# Variants of a nanobody designed against HisH

The target was the bacterial imidazole glycerol phosphate synthase subunit HisH.

Target sequence: MSSDKKALTAVLDYGMGNLFSVSKALEVSGHAVTMVSSGAPPEEATHLVLPGVGAFAQGMENLVERGFDRVILDWISSGRPFLGICLGMQLLFDESFEFGHYRGLGVFEGSVVGFDPMKGKVPHMGWNQIEKKREVEILKGLPDQFDAYFVHSFHVVAKKEPDIAGITDYQGKFTSIVASGPVFGVQFHPEKSQSAGLAILESFAKCQKGEK

Starting nanobody, numbered sequentially rather than by an antibody scheme: QVQLVESGGALVQPGGSLRLSCAASGFTARIRIMRWYRQAPGKEREWVAAIRIESGRTTYEDSVKGRFTISRDDARNTVYLQMNSLKPEDTAVYYCAAFVTGIDPRTGRNSFYDHWGQGTQVTVSS

The predicted pose of the binder on its target:
């Protein structure tokens, strides 16, 4: 029996989008997946994923209604691996200016802001390049530049440079990957990003409970 | 400001029942969701149940589902937690919390924020 355990990955279902593709991508990437619709994940869960699409304010209300806001914060404070995808990345930030001004979970310092429709098409939709800014666990083995699939009208502005793990150019550079210890966020959809996306989910499965 | 006062905590025997109340006062019109949390000694505060004010929709943590019921009385701005089939592991301080939209009085920012009550002790012991 090796010391490597299969990831038992809880996926938080807070009613924001169809989670089938995320679940399947995680399964083929080495995760045993369990869906959680309210409250704490199973005691044996080793990894937590916050996916989602849609409006920031609605996302926050749905998290709170299901008790997930506290669950996520407690999970992160325990040092266990966490991944936010698309809306799930954005909700980790201090605040959003999407259709108002709303507080997020405050895991990462910074804001969520919109793209300018006068500077180009909104949403940012399609394949685009990510430039690695530093080596982090989920990017292990990927080249310094790789492509991923994006569909979003808003993007994060990370305040702390060490939190920035990847950037993408669309109407200027924006943060496409954040990381702090075992806590990660990606703006793109790894479940729709073919081999690079699956490699990220596979590397996430190998992350262990850490110090940071 | 929103203020929350819990009451109804007591010592009960296993298998017993207890009803907690959370009276809300102040600017209650901005409350979106009322929640119950609990905290056992030496443990993290855990979510128990929630009720969405506009729709009345309720959600529960798995270990209390079927035993606990959250409800509210709009006329009295009061939320209840009916706890049946109590077990020793339900022993905790129970907190009421309000998830609110508007200007957070501590920061001056327009945001979502929580108000917490002081808590009420529930002890389940034979």
């Amino acid at each position: 029996m090796s010391s490597d355990k299969k990831a038992l990955t809880a996926v938080l279902d807070y009613g924001m989008g169809n989670l089938f593709s995320v679940s399947k991508a995680l399964e083929v990437s080495g995760h045993a997946v369990t869906m959680v619709s309210s409250g704490a994940p199973p005691e044996e869960a080793t990894h937590l994923v916050l996916p989602g699409v849609g409006a920031f304010a609605q996302g926050m209300e749905n998290l709170v209604e299901r008790g997930f806001d506290r669950v996520i914060l407690d999970w992160i404070s325990s040092g266990r691996p966490f991944l936010g995808i698309c809306l799930g990345m954005q909700l980790l930030f201090d605040e959003s200016f999407e259709f108002g001004h709303y507080r997020g979970l405050g895991v990462f310092e910074g804001s969520v802001v919109g793209f300018d429709p006068m500077k180009g098409k909104v949403p940012h939709m399609g394949w685009n390049q990510i430039e690695k800014k530093r080596e982090v666990e989920i990017l292990k083995g990927l080249p310094d530049q790789f492509d991923a699939y994006f569909v979003h009208s808003f993007h994060v502005v990370a305040k702390k440079e060490p939190d920035i793990a990847g950037i993408t150019d669309y109407q200027g550079k924006f943060t496409s990957i954040v990381a702090s210890g075992p806590v990660f966020g990606v703006q793109f959809h790894p479940e729709k990003s073919q081999s690079a996306g699956l490699a990220i989910l596979e590397s996430f499965a190998k992350c262990q409970k850490g110090e940071k | 400001q929103v203020q929350l006062v819990e009451s109804g905590g007591a010592l009960v025997q296993p298998g017993g029942s207890l009803r907690l109340s959370c009276a809300a006062s102040g600017f209650t019109a901005r409350i979106r969701i009322m929640r119950w949390y609990r905290q056992a000694p030496g443990k993290e505060r855990e979510w128990v149940a929630a009720i969405r004010i506009e729709s009345g929709r309720t959600t529960y943590e798995d270990s209390v589902k079927g035993r606990f019921t959250i409800s509210r009385d709009d006329a009295r701005n009061t939320v209840y937690l009916q706890m049946n089939s109590l077990k020793p592991e339900d022993t905790a301080v129970y907190y009421c919390a309000a998830f609110v939209t508007g200007i957070d009085p501590r920061t001056g920012r327009n945001s979502f924020y929580d108000h917490w009550g002081q808590g009420t002790q529930v002890t389940v012991s034979s």

Nothing here was measured: every structure and outcome is a computed prediction.

## 1. F112T

Binder F112, in CDR3, lay against target A57, M60, E61 and Y102. According to the prediction, the F112T variant bound better than the starting design.

Threonine kept only the Y102 contact and added a hydrogen bond to the backbone of target R103. Binder Y37 also gained a hydrogen bond to target D69. A small polar side chain may have suited this loop backbone better than a bulky ring. The edit was kept.

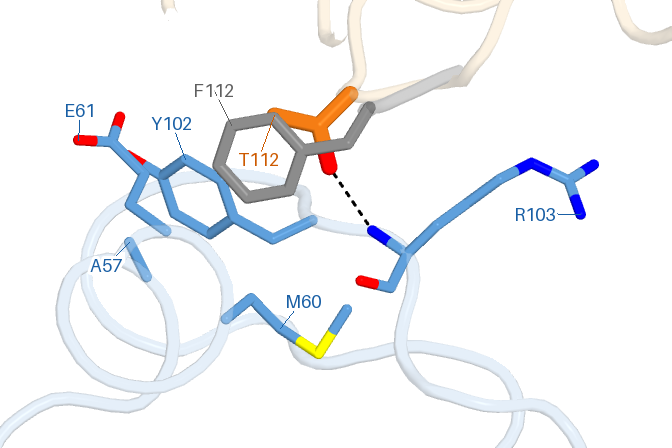
F112T beside target A57, M60, E61, Y102 and R103, with the old side chain gray, the new one orange and target residues blue. In every panel, a dashed line is a polar contact in that particular model; only those that persist from model to model count as bonds in the text.

## 2. R35M

In CDR1, binder R35 touched target V64 and formed a salt bridge with D69. With R35M, binding was expected to decrease relative to the best design so far.

Methionine still touched V64 but had no charge to pair with D69, which probably explained the loss. R35 stayed.

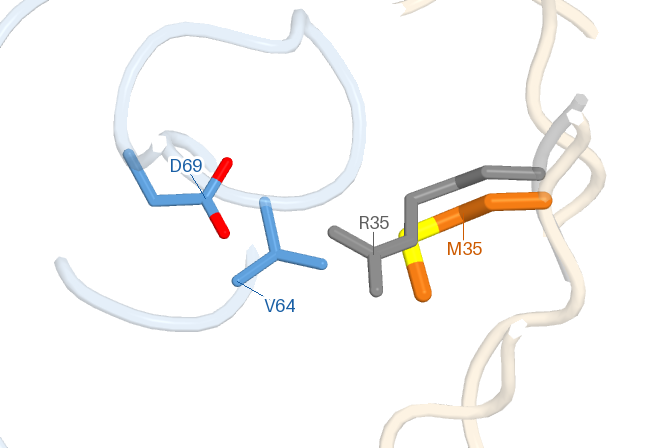
R35M with target V64 and D69.

## 3. F99Y

Binder F99, in CDR3, rested on E61 and V64 of a target helix. All told, the F99Y variant was predicted to bind more strongly.

Tyrosine touched the same two residues, while binder S111 gained a hydrogen bond to target H101. The added hydroxyl had no evident partner, so the local contacts did not explain the gain. Y99 was carried forward.

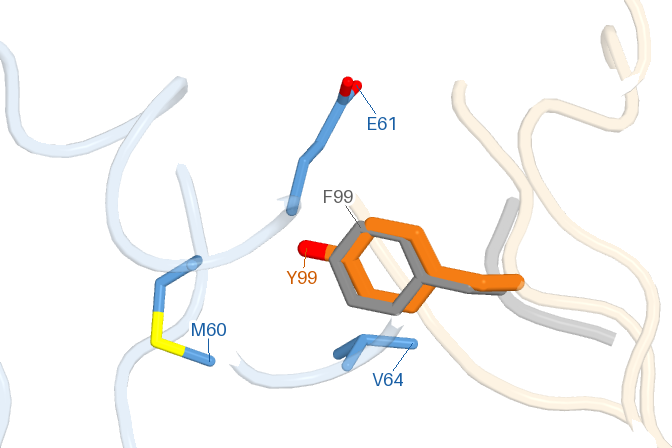
F99Y with target M60, E61 and V64.

## 4. Y99W

This edit enlarged the binder ring that lay on target E61 and V64. On this prediction, Y99W would make binding weaker.

Tryptophan touched target M60, V64 and R103 but left E61, and binder S111 lost its hydrogen bond to target H101. The larger ring may have sat differently and disturbed CDR3. Y99 was retained.

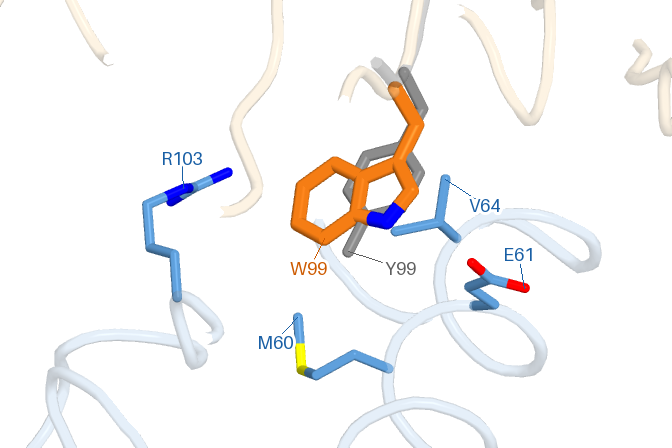
Y99W with target M60, E61, V64 and R103.

## 5. T112I

Binder T112 touched target Y102 and hydrogen-bonded to the R103 backbone. The model suggested that T112I left affinity far lower than before.

Isoleucine only grazed R103, and the hydrogen bond from binder S111 to target H101 disappeared. Both side chains are beta-branched, so the missing hydroxyl was a likely cause, perhaps along with the extra bulk. T112 stayed.

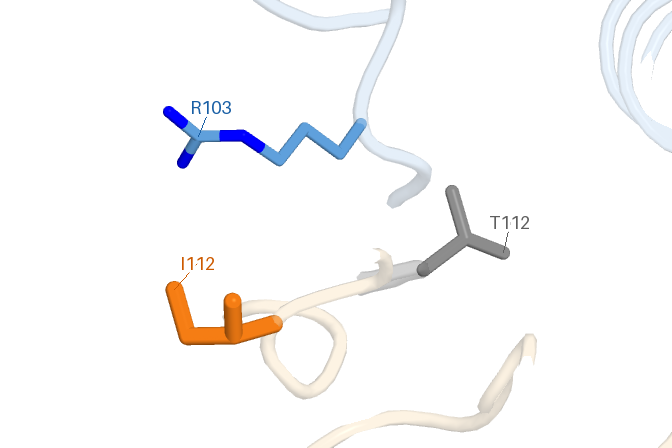
T112I near target R103, with the old binder laid onto the new pose.

## 6. T59Y

In CDR2, binder T59 leaned on target E65 and hydrogen-bonded to its backbone. According to the prediction, the T59Y variant bound about as well as the best design so far.

Tyrosine hydrogen-bonded to target E65 and touched both E65 and R66, but binder R57 lost its salt bridge to E65. The gains and the loss may have cancelled. The edit was not kept.

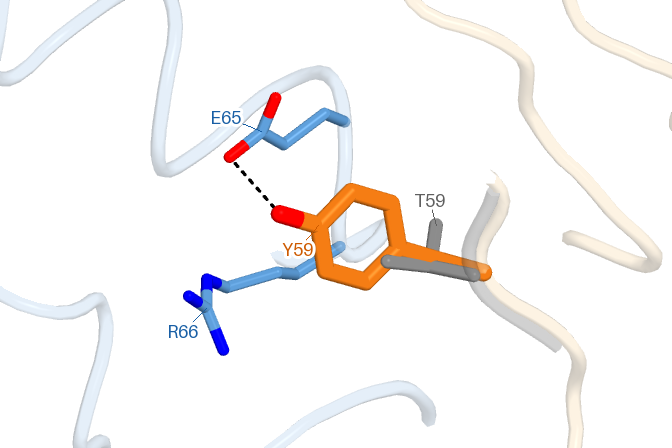
T59Y with target E65 and R66.

## 7. A50D

Binder A50, also in CDR2, sat against target E65. With A50D, binding was expected to fall sharply.

The variant could not be placed reliably on the target, so there were no contacts to interpret. Plausibly, a carboxylate in place of a methyl group crowded E65 and repelled it. A50 remained.

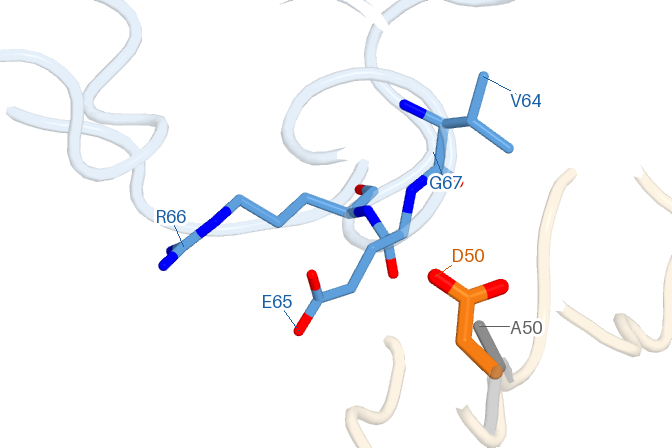
A50D laid onto the earlier design's pose, with target V64, E65, R66 and G67.

## 8. Y99H

Binder Y99 still covered target E61 and V64. All told, the Y99H variant bound much more weakly in the model.

Histidine kept only V64. Binder S111 lost its hydrogen bond to target H101, and a new salt bridge from binder D104 to target R103 did not compensate. The smaller, more polar ring probably covered the helix less well. The edit was dropped.

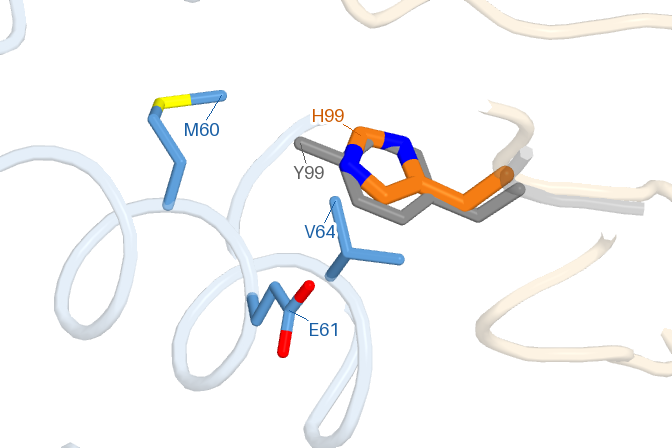
Y99H with target M60, E61 and V64.

## 9. Y99N

This edit replaced the binder's ring over target E61 and V64 with a short amide. On this prediction, Y99N would make binding far weaker.

No dependable pose emerged. Together with the other substitutions, this suggested that the site suited an aromatic ring of about tyrosine's size and shape. Y99 stayed.

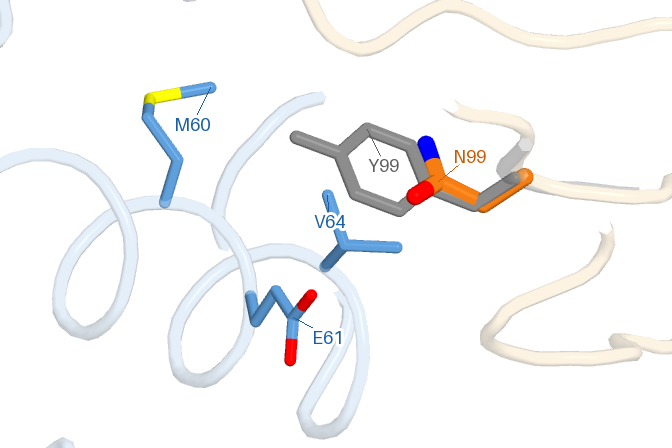
Y99N laid onto the earlier design's pose, with target M60, E61 and V64.

## 10. S111D

Binder S111, in CDR3, touched target H101 and hydrogen-bonded to it. The model suggested that S111D lowered affinity.

Aspartate found no lasting partner, and neighboring binder T112 lost its contacts with target Y102 and R103. A larger, charged side chain may have dislodged this stretch from the target loop. S111 was retained.

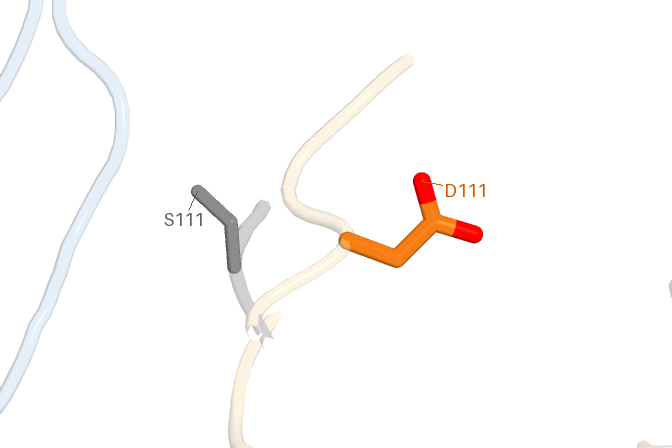
S111D with the old binder laid onto the new pose and no target residue near enough to draw.

## 11. R52H and T59R

Binder R52 formed salt bridges with target E61 and E65 and hydrogen-bonded to N62, while binder T59 held the E65 backbone. According to the prediction, the variant with both CDR2 edits bound better than the best design so far.

H52 touched and hydrogen-bonded to target E61. R59 formed a salt bridge with target E65 and lay against R66 despite their like charges. In CDR3, binder R109 and S111 gained hydrogen bonds to target H101. The new residues may have divided the two glutamates between them, but neither edit was tried alone, so neither could take the credit. Both were kept.

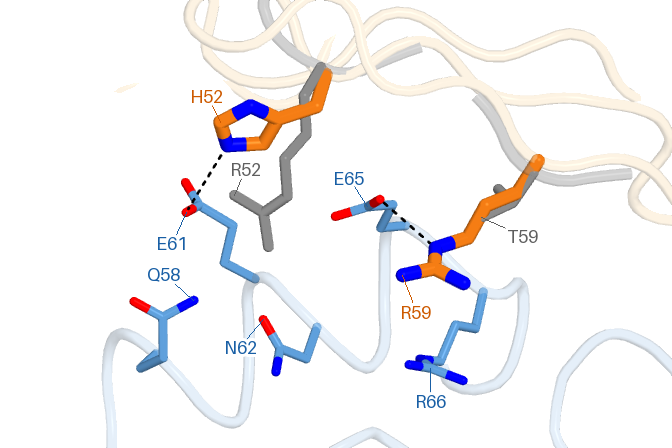
R52H and T59R with target Q58, E61, N62, E65 and R66.

## 12. R57S

Binder R57, in CDR2, also formed a salt bridge with target E65. With R57S, binding was expected to drop far below that of the best design so far.

Serine made no consistent contact, and the hydrogen bonds just gained at target H101 were lost. Binder R59 apparently could not make up for the missing bridge. R57 stayed.

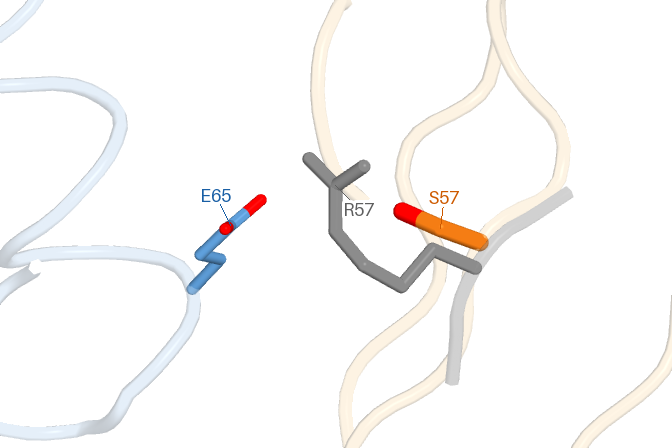
R57S with target E65.

## 13. R57K

This edit put lysine in place of the same binder arginine paired with target E65. All told, the R57K variant was computed to bind much more weakly.

Lysine scarcely reached E65, and the same hydrogen bonds to target H101 vanished. Charge alone seemed insufficient: arginine's longer reach and forked guanidinium group probably mattered. The edit was dropped.

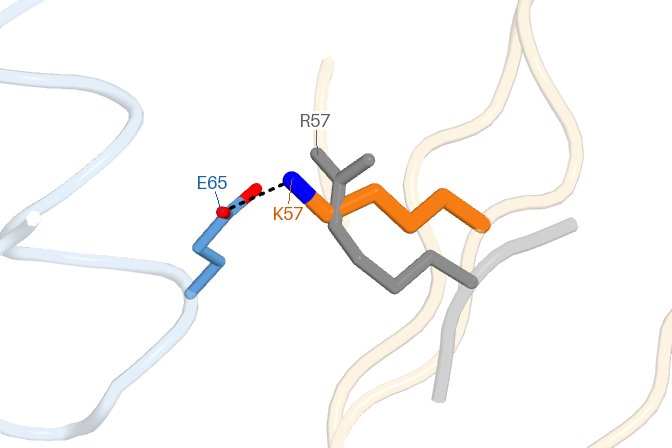
R57K with target E65.

## 14. R59E

Binder R59 paired with target E65 and lay close to the positively charged R66. On this prediction, R59E would make binding far weaker.

The model gave no trustworthy arrangement of the complex. Trading a salt bridge for repulsion from E65 likely outweighed any attraction to R66, consistent with neutral threonine and tyrosine having been tolerated here. R59 remained.

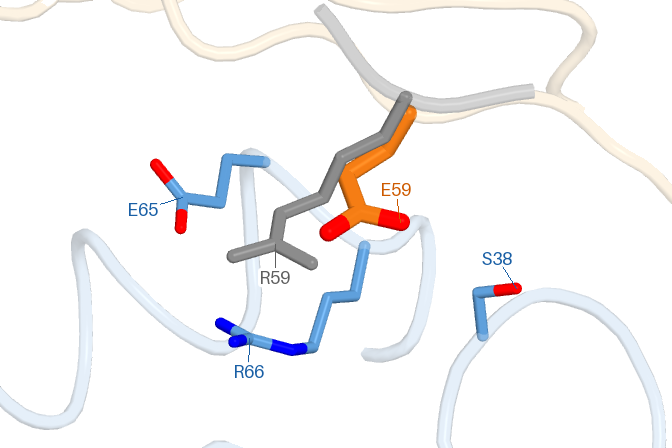
R59E laid onto the earlier design's pose, with target S38, E65 and R66.

## 15. N110L

Binder N110, in CDR3, only brushed target H101. The model suggested that N110L left affinity higher than before.

Leucine lay against target H101, Y102 and R103, and the backbones of binder L110 and S111 hydrogen-bonded to R103. Binder Y99 and T101 gained contacts with target M60 and Y102, respectively. Closer packing seemed to outweigh binder R109 losing its salt bridge to target E95 and its hydrogen bond to H101. The edit was kept.

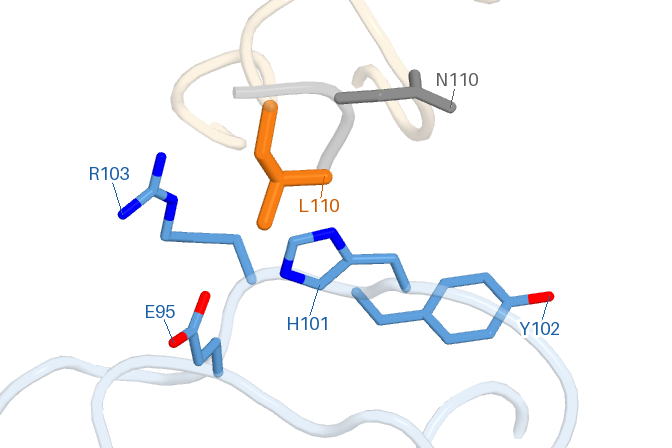
N110L with target E95, H101, Y102 and R103, with the old binder laid onto the new pose.

## What this target wants from a binder

The best design overall carried R52H, T59R, F99Y, N110L and F112T. It was predicted to bind far better than the start, with a confidently modeled interface.

Final sequence: QVQLVESGGALVQPGGSLRLSCAASGFTARIRIMRWYRQAPGKEREWVAAIHIESGRTRYEDSVKGRFTISRDDARNTVYLQMNSLKPEDTAVYYCAAYVTGIDPRTGRLSTYDHWGQGTQVTVSS

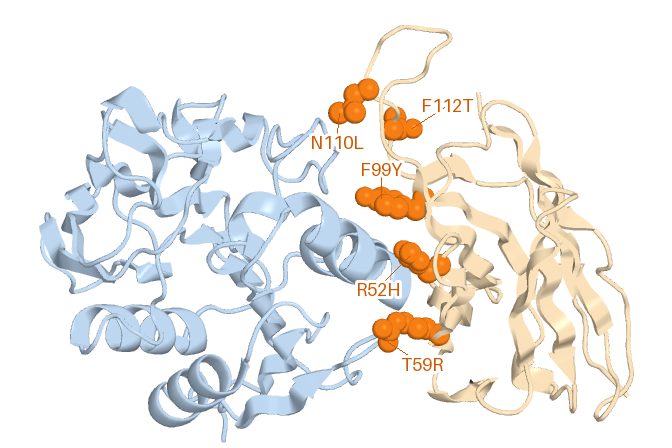
The final complex, with the target pale blue, the binder pale orange and side chains that differ from the start as orange spheres.

Facing the target's acidic E61, E65 and D69, the predictions favored arginine at binder positions 35 and 57, the combination of H52 and R59, and a small, neutral A50. Over target M60, E61 and V64, they preferred tyrosine at binder position 99.

Along the target's H101 to R103 loop, they favored a hydrophobic L110 and small hydroxyl-bearing residues at binder positions 111 and 112, although T112 was no longer among the final contacts. Binder Y113 touched target M60, V64, D69, R103 and L105, and binder W47 covered target S38, G39, R66 and G67, but neither was varied.

The predictions argued against acidic residues at binder positions 50, 59 and 111, lysine or serine at 57, larger nonpolar groups at 112, and anything much larger or smaller than tyrosine at 99.